# Antibody variants against a Bacteroidota CoA-binding protein

Our target is a CoA-binding protein from Bacteroidota, possibly a single domain of it.

Here is its sequence: MRESKRTLVIGATPKPERYAYMATEMLHDFGHEVIPYGIKKGAIGEFTILNEWPTDDNFDTITLYINPNIQENFYDRILALKPNRIIFNPGTENLVLTKMAQSQNIVTLEACTLVLLRTNQY

And here is the antibody Fv we start from: VH: QVQLVESGGGVVQPGRSLRLSCAASGFTFSSYGMHWVRQAPGKGLEWVAVILVVKNNKYSVDSVKGRFTISRDNSKNTLFLQMNSLRAEDTAVYYCAKELEASSLWKYMDVWGQGTTVTVSS VL: QSVLTQPPSVSAAPGQKVTISCSGSSSLFEFGHVSWYQQLPGTAPKLLIYDVSKRPSGIPDRFSGSKSGTSTTLGITGLQTGDEADYYCGTLDLITADLVFGGGTKLTVL

The predicted pose of the binder on its target:
């Protein structure tokens, strides 16, 4: 089994046609611990969408499915989690958050989580 | 002065094998993903496979999985496509192409070779 | 049949403008990984447009790209006889990780 990378998915939704939903399922299927977080109530398969910010948790990776405008509300909270990596999925690219994260030695990627998983790059 | 030159095409019977090569020059080969794209006579473009800069990170279209293997030798600036169990529908011009950006995704092909022709016929 | 649909042909006179459409499911275009390739007769494809609307160095600004909903469009203004070629749209399907191309559009300059 590959090493699990505990992952916070920001922008989770119970709609199965959305990429955040698919990423939550695929992260789990590939053996990663996954916590879906968002404002929408519901579940993704066996995972209840977390609606409260996980202030006392540790994550290897934060993967973003929220646009840059929404991200502005999360800068301090994201950085306070001190992840090893932040993934900016397509449509979420944010130079401000990238620069802030890099200044704290957090790896940043502009990439697609589904593609990284399918190609063994996660 | 980026240049890609394919070779190794030919006429073969169904079930046989061919190995295509693509010699690269004018850029840092090891820094970019590389692609094979084919075009059947009178038909459109079909993406075949990609190999990224990180070892063993490769992916191919389902129709060739298990039969075709993309590989690279960075010390020789050479891309390869090993084609086994060839079928008549594999008849095409095969192009190698360079990924536009040094990244973990594959999206765009900015430089293409002239192509090498593979004909699979009885 | 390709998952990206292009008209099989378009034509216009020299100096005019033409547009070439490329349509597919909304998931293929949601995040804008769209490219356009020109293939002159007997030659390899050449990248014209990437990331929906960006041009590589050396591509003149009379080539443009845009996206709307379930489609993307290549625009060519000031048509020249040397623009007569096949044009392909392409995108990365983020679900399958396949690059996919449209079936191609033959541009004739009359």
């Amino acid at each position: 089994m590959r090493e699990s990378k505990r992952t916070l998915v920001i922008g989770a939704t119970p709609k199965p046609e959305r990429y955040a939903y698919m990423a939550t399922e695929m992260l789990h299927d590939f053996g990663h611990e996954v916590i879906p977080y968002g404002i929408k109530k519901g579940a993704i398969g066996e995972f209840t969408i977390l609606n409260e910010w996980p202030t006392d948790d540790n994550f290897d990776t934060i993967t973003l499915y929220i646009n840059p405008n929404i991200q502005e509300n999360f800068y301090d909270r994201i950085l306070a989690l001190k992840p090893n990596r932040i993934i900016f999925n397509p449509g979420t690219e944010n130079l401000v958050l990238t620069k802030m994260a890099q200044s704290q030695n957090i790896v940043t990627l502009e990439a697609c989580t589904l593609v990284l998983l399918r190609t063994n790059q996660y | 002065q980026v240049q890609l030159v394919e070779s190794g095409g030919g006429v073969v019977q169904p079930g046989r094998s061919l190995r295509l090569s693509c010699a690269a020059s004018g850029f840092t080969f090891s820094s970019y993903g590389m692609h094979w794209v084919r075009q059947a006579p009178g038909k459109g473009l079909e993406w075949v496979a990609v190999i990224l800069v990180v070892k063993n990170n490769k992916y191919s279209v389902d129709s060739v999985k298990g039969r075709f293997t993309i590989s690279r030798d960075n010390s020789k600036n050479t891309l390869f496509l090993q084609m086994n169990s060839l079928r008549a529908e594999d008849t095409a011009v095969y192009y190698c192409a360079k990924e536009l950006e040094a990244s973990s995704l594959w999206k765009y092909m900015d430089v293409w070779g002239q192509g090498t022709t593979v004909t699979v016929s009885s | 049949q390709s998952v990206l649909t292009q008209p099989p042909s378009v034509s216009a006179a020299p100096g005019q403008k033409v547009t070439i459409s490329c349509s597919g499911s909304s998931s293929l275009f949601e995040f804008g990984h769209v490219s356009w390739y020109q293939q002159l007769p007997g030659t390899a494809p050449k990248l014209l447009i990437y990331d929906v609307s960006k041009r590589p160095s050396g591509i003149p600004d009379r080539f443009s790209g845009s996206k709307s909903g379930t489609s993307t469009t290549l625009g060519i203004t000031g048509l020249q006889t040397g623009d007569e070629a096949d044009y392909y749209c392409g995108t990365l399907d983020l679900i399958t990780a396949d690059l996919v191309f449209g079936g191609g559009t033959k541009l004739t300059v009359l």

The site combines helical residues, including Y19, M22, V115, L116, R118 and T119, with loop residues such as P90, G91, C112, N120 and Q121, and a strand bearing L109. Antibody residues carry a VH or VL label, and numbering runs sequentially along each chain.

Every structure and binding effect we discuss is computed, and none is measured. Each round mutates the best design so far, which we call the template, and is judged against it.

## Round 1: VL F31L

We begin in CDR-L1, where VL F31 rests against target Y19, P90 and G91, and replace it with leucine. In this binder, the mutation is predicted to reduce binding. The variant has no reliable placement on the target, so we can only infer that a flat ring suits this tyrosine and proline surface better.

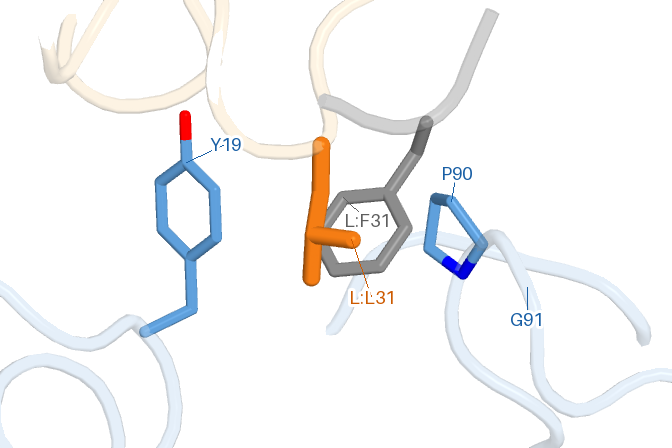
VL F31L is shown near target Y19, P90 and G91, with the old side chain gray, the new one orange and the target residues blue. These views use one predicted model apiece and draw its polar contacts as dashes; some don't hold up in repeat predictions, and the text doesn't count them.

## Round 2: VH V54E/VL I95R

Next come two charges. VH V54, in CDR-H2, has no lasting target contact, while VL I95, in CDR-L3, touches target Y19 and M22 and makes a backbone hydrogen bond to R118. In this model, the pair appears to leave the binder worse at binding the target. The new contacts are uncertain. Arginine may fit poorly in a nonpolar spot near target R118, but we cannot separate the two mutations.

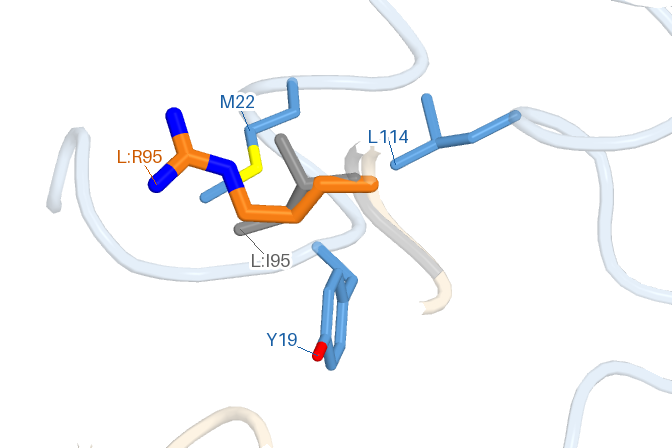
VL I95R is shown with target Y19, M22 and L114.

## Round 3: VL S27E

VL S27, in CDR-L1, has a backbone hydrogen bond to target Y19. Carrying glutamate here, the modelled complex appears less stable than the template. No dependable arrangement emerges, so the contacts cannot tell us whether size or charge is responsible.

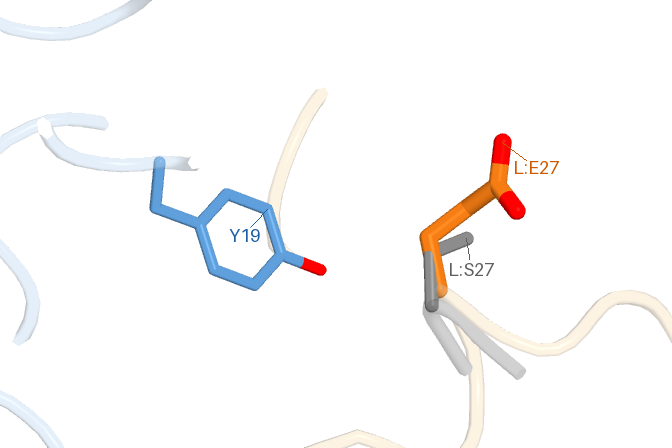
VL S27E is shown beside target Y19.

## Round 4: VH N57R

In CDR-H2, VH N57 lies against target Q121. Given arginine here, predicted binding to the target drops. The variant's position is unresolved, but a long, charged side chain may be hard to accommodate where a compact amide sits.

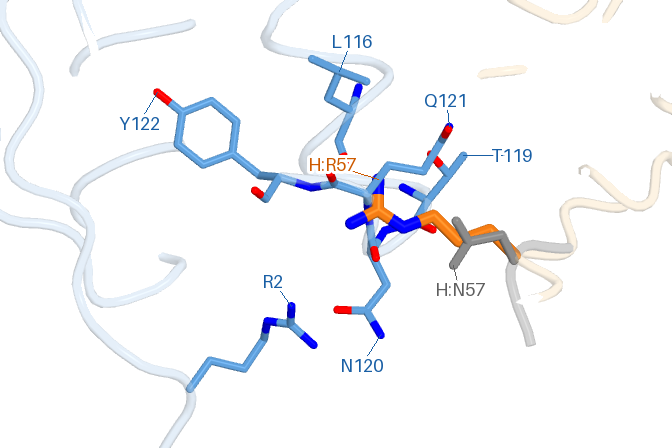
VH N57R, overlaid on the template's pose, is shown with target R2, L116, T119, N120, Q121 and Y122.

## Round 5: VH L52T/W106H

VH L52, in CDR-H2, only grazes target Q121, while VH W106, in CDR-H3, covers target V115 and T119. In this binder, changing them to threonine and histidine is expected to reduce binding. We get no trustworthy structure. Both mutations give up nonpolar surface, a plausible cost, though neither is tested alone.

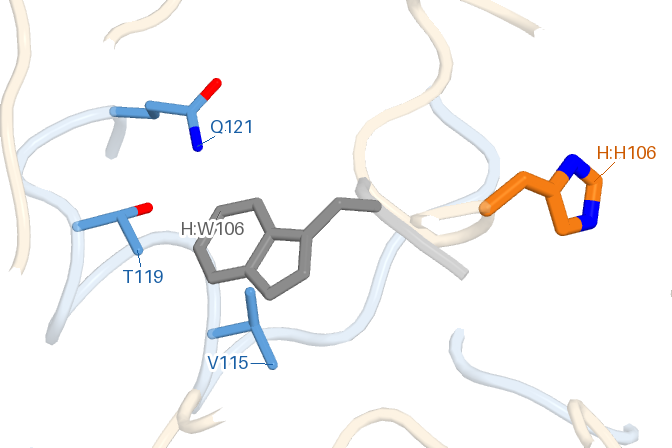
VH W106H is shown with target V115, T119 and Q121.

## Round 6: VL I95M

We return to VL I95, which meets target Y19, M22 and R118, and try methionine. In this model, the mutation appears to leave the binder worse at binding. Its placement is uncertain. Since methionine is also nonpolar, the position may depend on isoleucine's compact, branched shape.

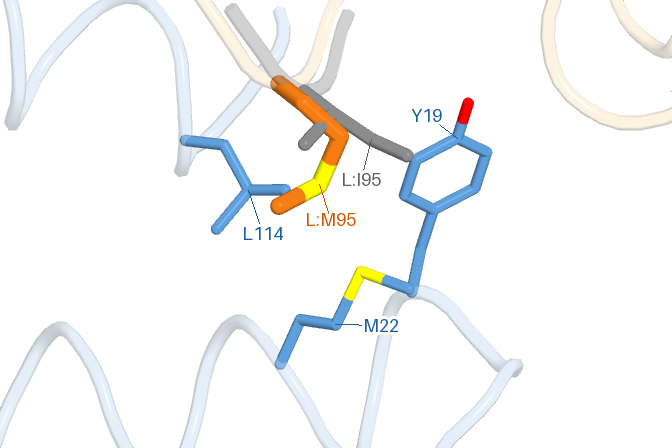
VL I95M is shown with target Y19, M22 and L114.

## Round 7: VH L105V/VL I95R

Now we shorten VH L105, a CDR-H3 residue touching target V115, and again put arginine at VL 95, beside target Y19 and M22. Carrying both, the computed complex appears less stable than the template. Its geometry is unreliable. Arginine is the common suspect from round 2, but valine might also fall short of the target helix.

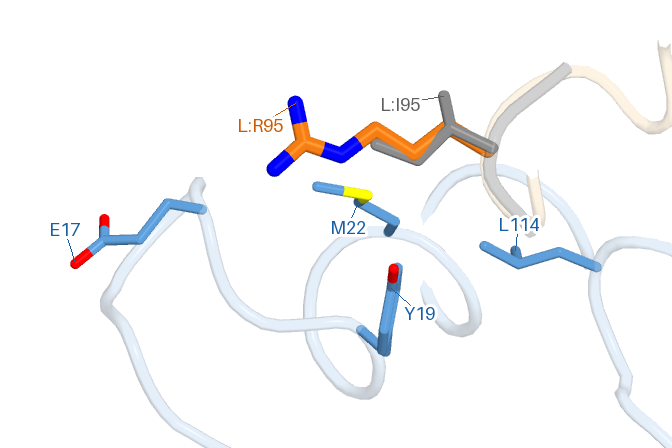
VL I95R is shown with target E17, Y19, M22 and L114.

## Round 8: VH W106F

Still working from the starting design, we exchange VH W106, which lies over target V115 and T119, for phenylalanine. Predicted binding rises sharply, and this variant becomes the template.

VH F106 contacts target T119. Elsewhere, VH N57 gains a hydrogen bond to the backbone of target N120, and VL E30 loses its salt bridge to target R18. A smaller ring that stays nonpolar, unlike histidine, may let the antibody settle more comfortably against the helix.

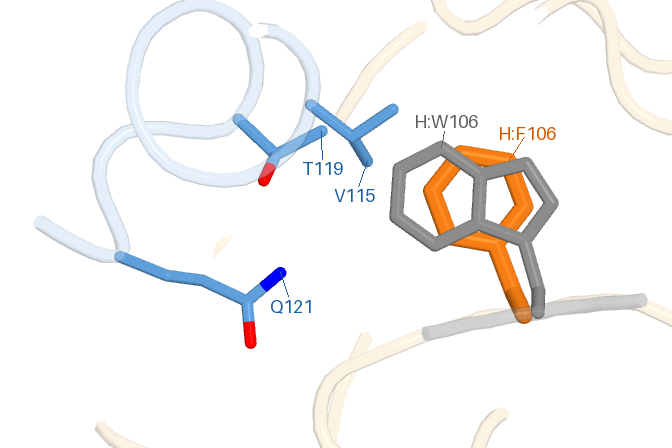
VH W106F is shown with target V115, T119 and Q121.

## Round 9: VH E99D/S104F

Both mutations fall in CDR-H3, where VH E99 has no persistent target contact and VH S104 makes a backbone hydrogen bond to target Q121. In this binder, the pair is predicted to boost binding, and we carry both forward.

VH D99 still lacks a steady partner, but VH F104 reaches target L109 and L116, and VH L52 now meets target T119. Covering more nonpolar surface than serine can is a likely benefit, although neither mutation can take the credit alone.

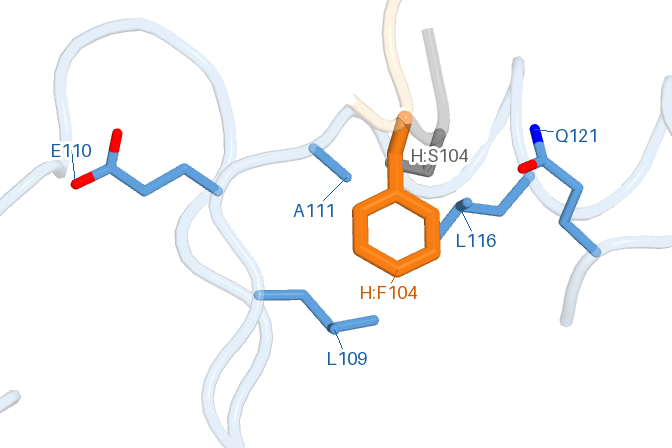
VH S104F is shown with target L109, E110, A111, L116 and Q121.

## Round 10: VL F31N

Back at VL F31, we replace the ring lying on target Y19, P90 and G91 with asparagine. In this model, the binder appears far worse at binding the target. VL N31 retains only target P90, and VH Y59 loses contact with target R118. Together with the leucine result, this suggests that the patch needs a broad aromatic face.

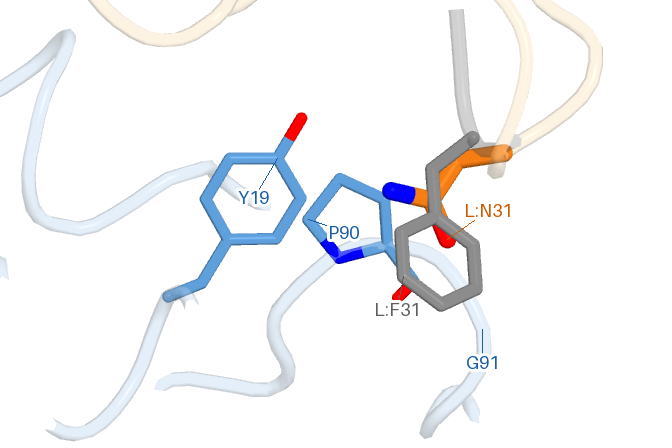
VL F31N is shown with target Y19, P90 and G91.

## Round 11: VL I95V

This time VL I95, against target Y19 and M22, becomes valine. Carrying it, the modelled complex appears about as stable as the template, so we keep isoleucine. Valine preserves both contacts and the backbone hydrogen bond to target R118. Like isoleucine, it branches right next to the backbone, which may be what methionine and arginine lack.

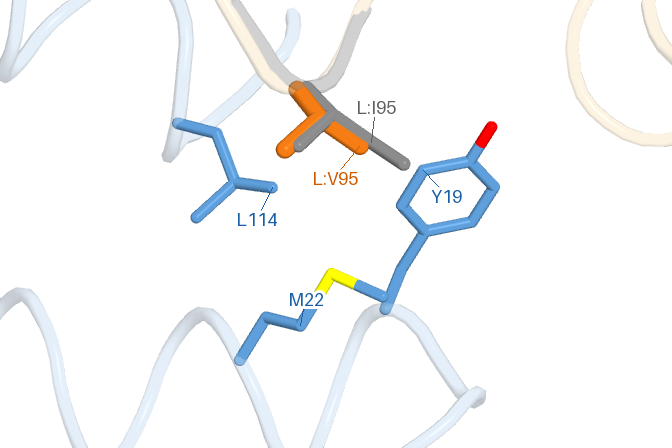
VL I95V is shown with target Y19, M22 and L114.

## Round 12: VH N57Y

In the current template, VH N57 touches target N120 and hydrogen bonds to its backbone. Given tyrosine here, computed binding drops. The ring lies against target N120 and Q121, but the hydrogen bond is gone, as is the contact between VH L52 and target T119. With arginine also disfavored, this loop seems to prefer a small polar partner.

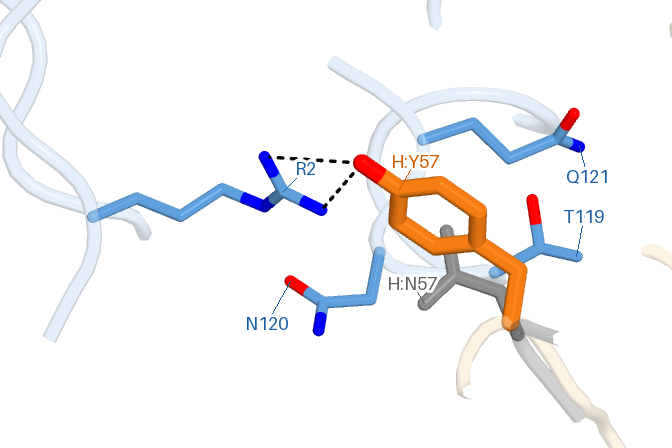
VH N57Y is shown with target R2, T119, N120 and Q121.

## Round 13: VL L94F

VL L94, in CDR-L3, nestles among target Y19, P90 and C112. In this binder, phenylalanine there is predicted to reduce binding. It touches the same residues, so the contacts alone do not explain the result. Perhaps the rigid ring fits this space less well.

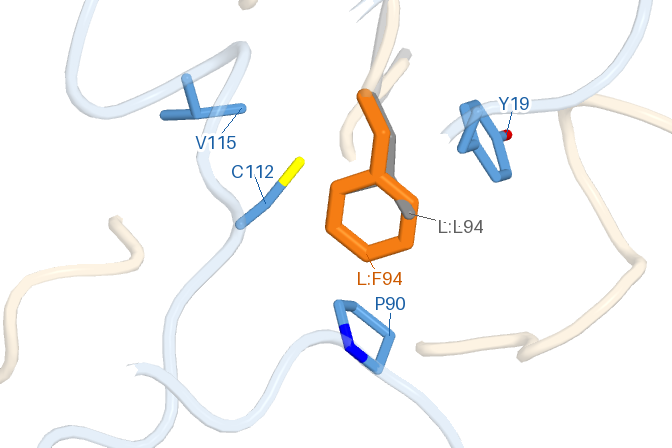
VL L94F is shown with target Y19, P90, C112 and V115.

## Round 14: VL H33F

VL H33, in CDR-L1, has no consistent contact with the target. In this model, changing it to phenylalanine appears to leave the binder better at binding, and the mutation joins the template. The new ring meets target P90. Aromatic faces often pair well with proline, which probably helps here.

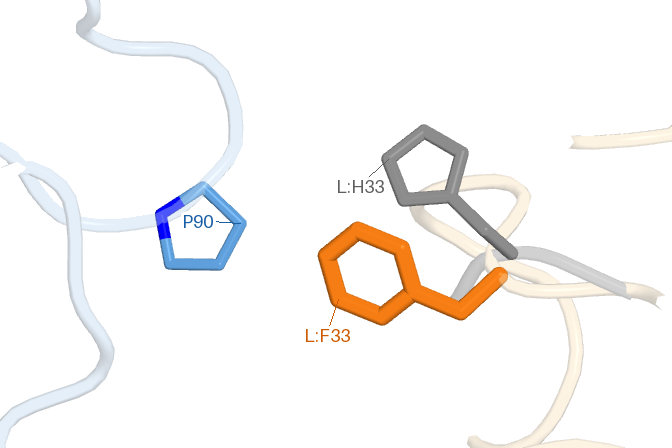
VL H33F is shown beside target P90.

## Round 15: VL T96E

VL T96, in CDR-L3, just brushes target R118. Carrying glutamate here, the predicted complex appears less stable than the template. Yet VL E96 forms a salt bridge with that arginine, so the contacts offer no explanation. One possibility is that the ion pair fails to repay the cost of stripping water from the charges.

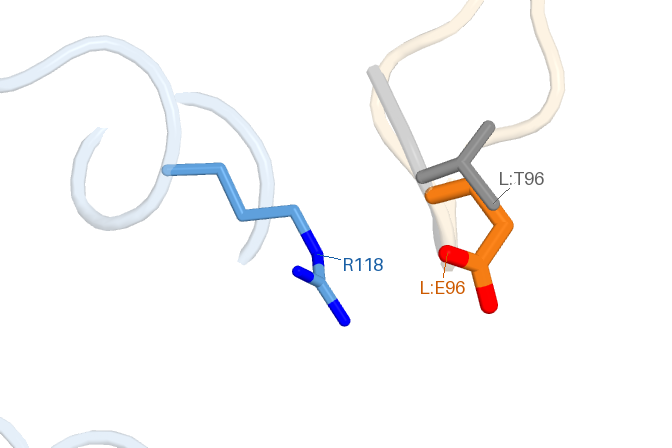
VL T96E is shown beside target R118.

## Round 16: VH F104T

In this template, VH F104 leans on target L109 and L116 and has a backbone hydrogen bond to Q121. Given threonine here, predicted binding rises, and we keep the mutation.

VH T104 gives up target L109, touches L116 and Q121, and retains the hydrogen bond. In CDR-H2, VH N56 gains a backbone hydrogen bond to target N120, and VH K58 pairs backbone to backbone with target T119. Threonine may offer more contact than serine while letting that neighboring loop approach more closely than phenylalanine does.

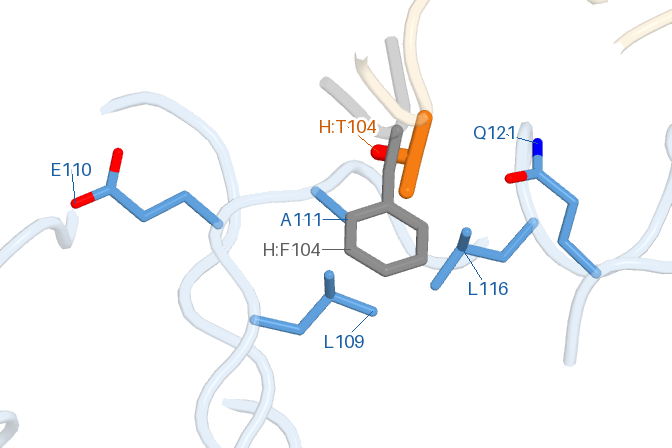
VH F104T is shown with target L109, E110, A111, L116 and Q121.

## VH E99D/S104T/W106F with VL H33F

That gives us the best design of the series. It is predicted to bind far better than the start, and its interface is modelled with confidence.

Here is its sequence: VH: QVQLVESGGGVVQPGRSLRLSCAASGFTFSSYGMHWVRQAPGKGLEWVAVILVVKNNKYSVDSVKGRFTISRDNSKNTLFLQMNSLRAEDTAVYYCAKDLEASTLFKYMDVWGQGTTVTVSS VL: QSVLTQPPSVSAAPGQKVTISCSGSSSLFEFGFVSWYQQLPGTAPKLLIYDVSKRPSGIPDRFSGSKSGTSTTLGITGLQTGDEADYYCGTLDLITADLVFGGGTKLTVL

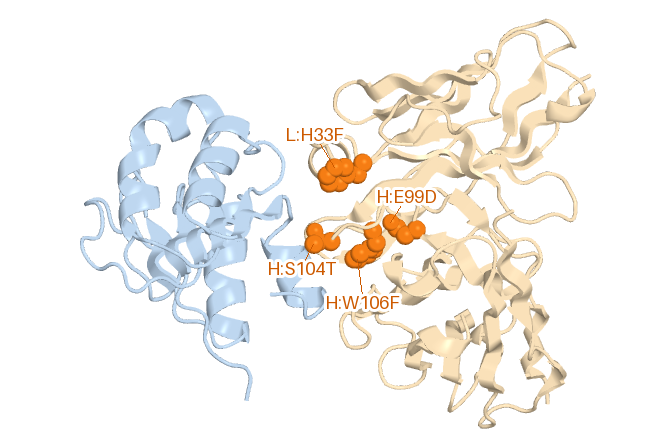
The whole final complex is shown with the target pale blue, the binder pale orange and the side chains that differ from the start as orange spheres.

So what does this target want? Around its Y19, M22 and P90, the predictions favor nonpolar side chains of particular shapes: an aromatic ring at VL 31, leucine at VL 94, and isoleucine or valine at VL 95. They also favor phenylalanine at VL 33, although its proline contact is not evident in the final model.

Along target V115 to T119, they favor phenylalanine over tryptophan at VH 106, with VH L105, VH Y59 and VL A97 supplying further contact. Toward target N120 and Q121, they favor compact polar residues, asparagine at VH 57 and threonine at VH 104, in a region held by backbone hydrogen bonds.

The predictions argue against removing the ring at VL 31, adding bulk at VH 57 or VL 94, and putting a long, flexible side chain at VL 95. Every variant that adds a charge fares worse, even the one that gains a salt bridge. What they favor overall is a close nonpolar fit, with side chains small enough to let the backbones meet.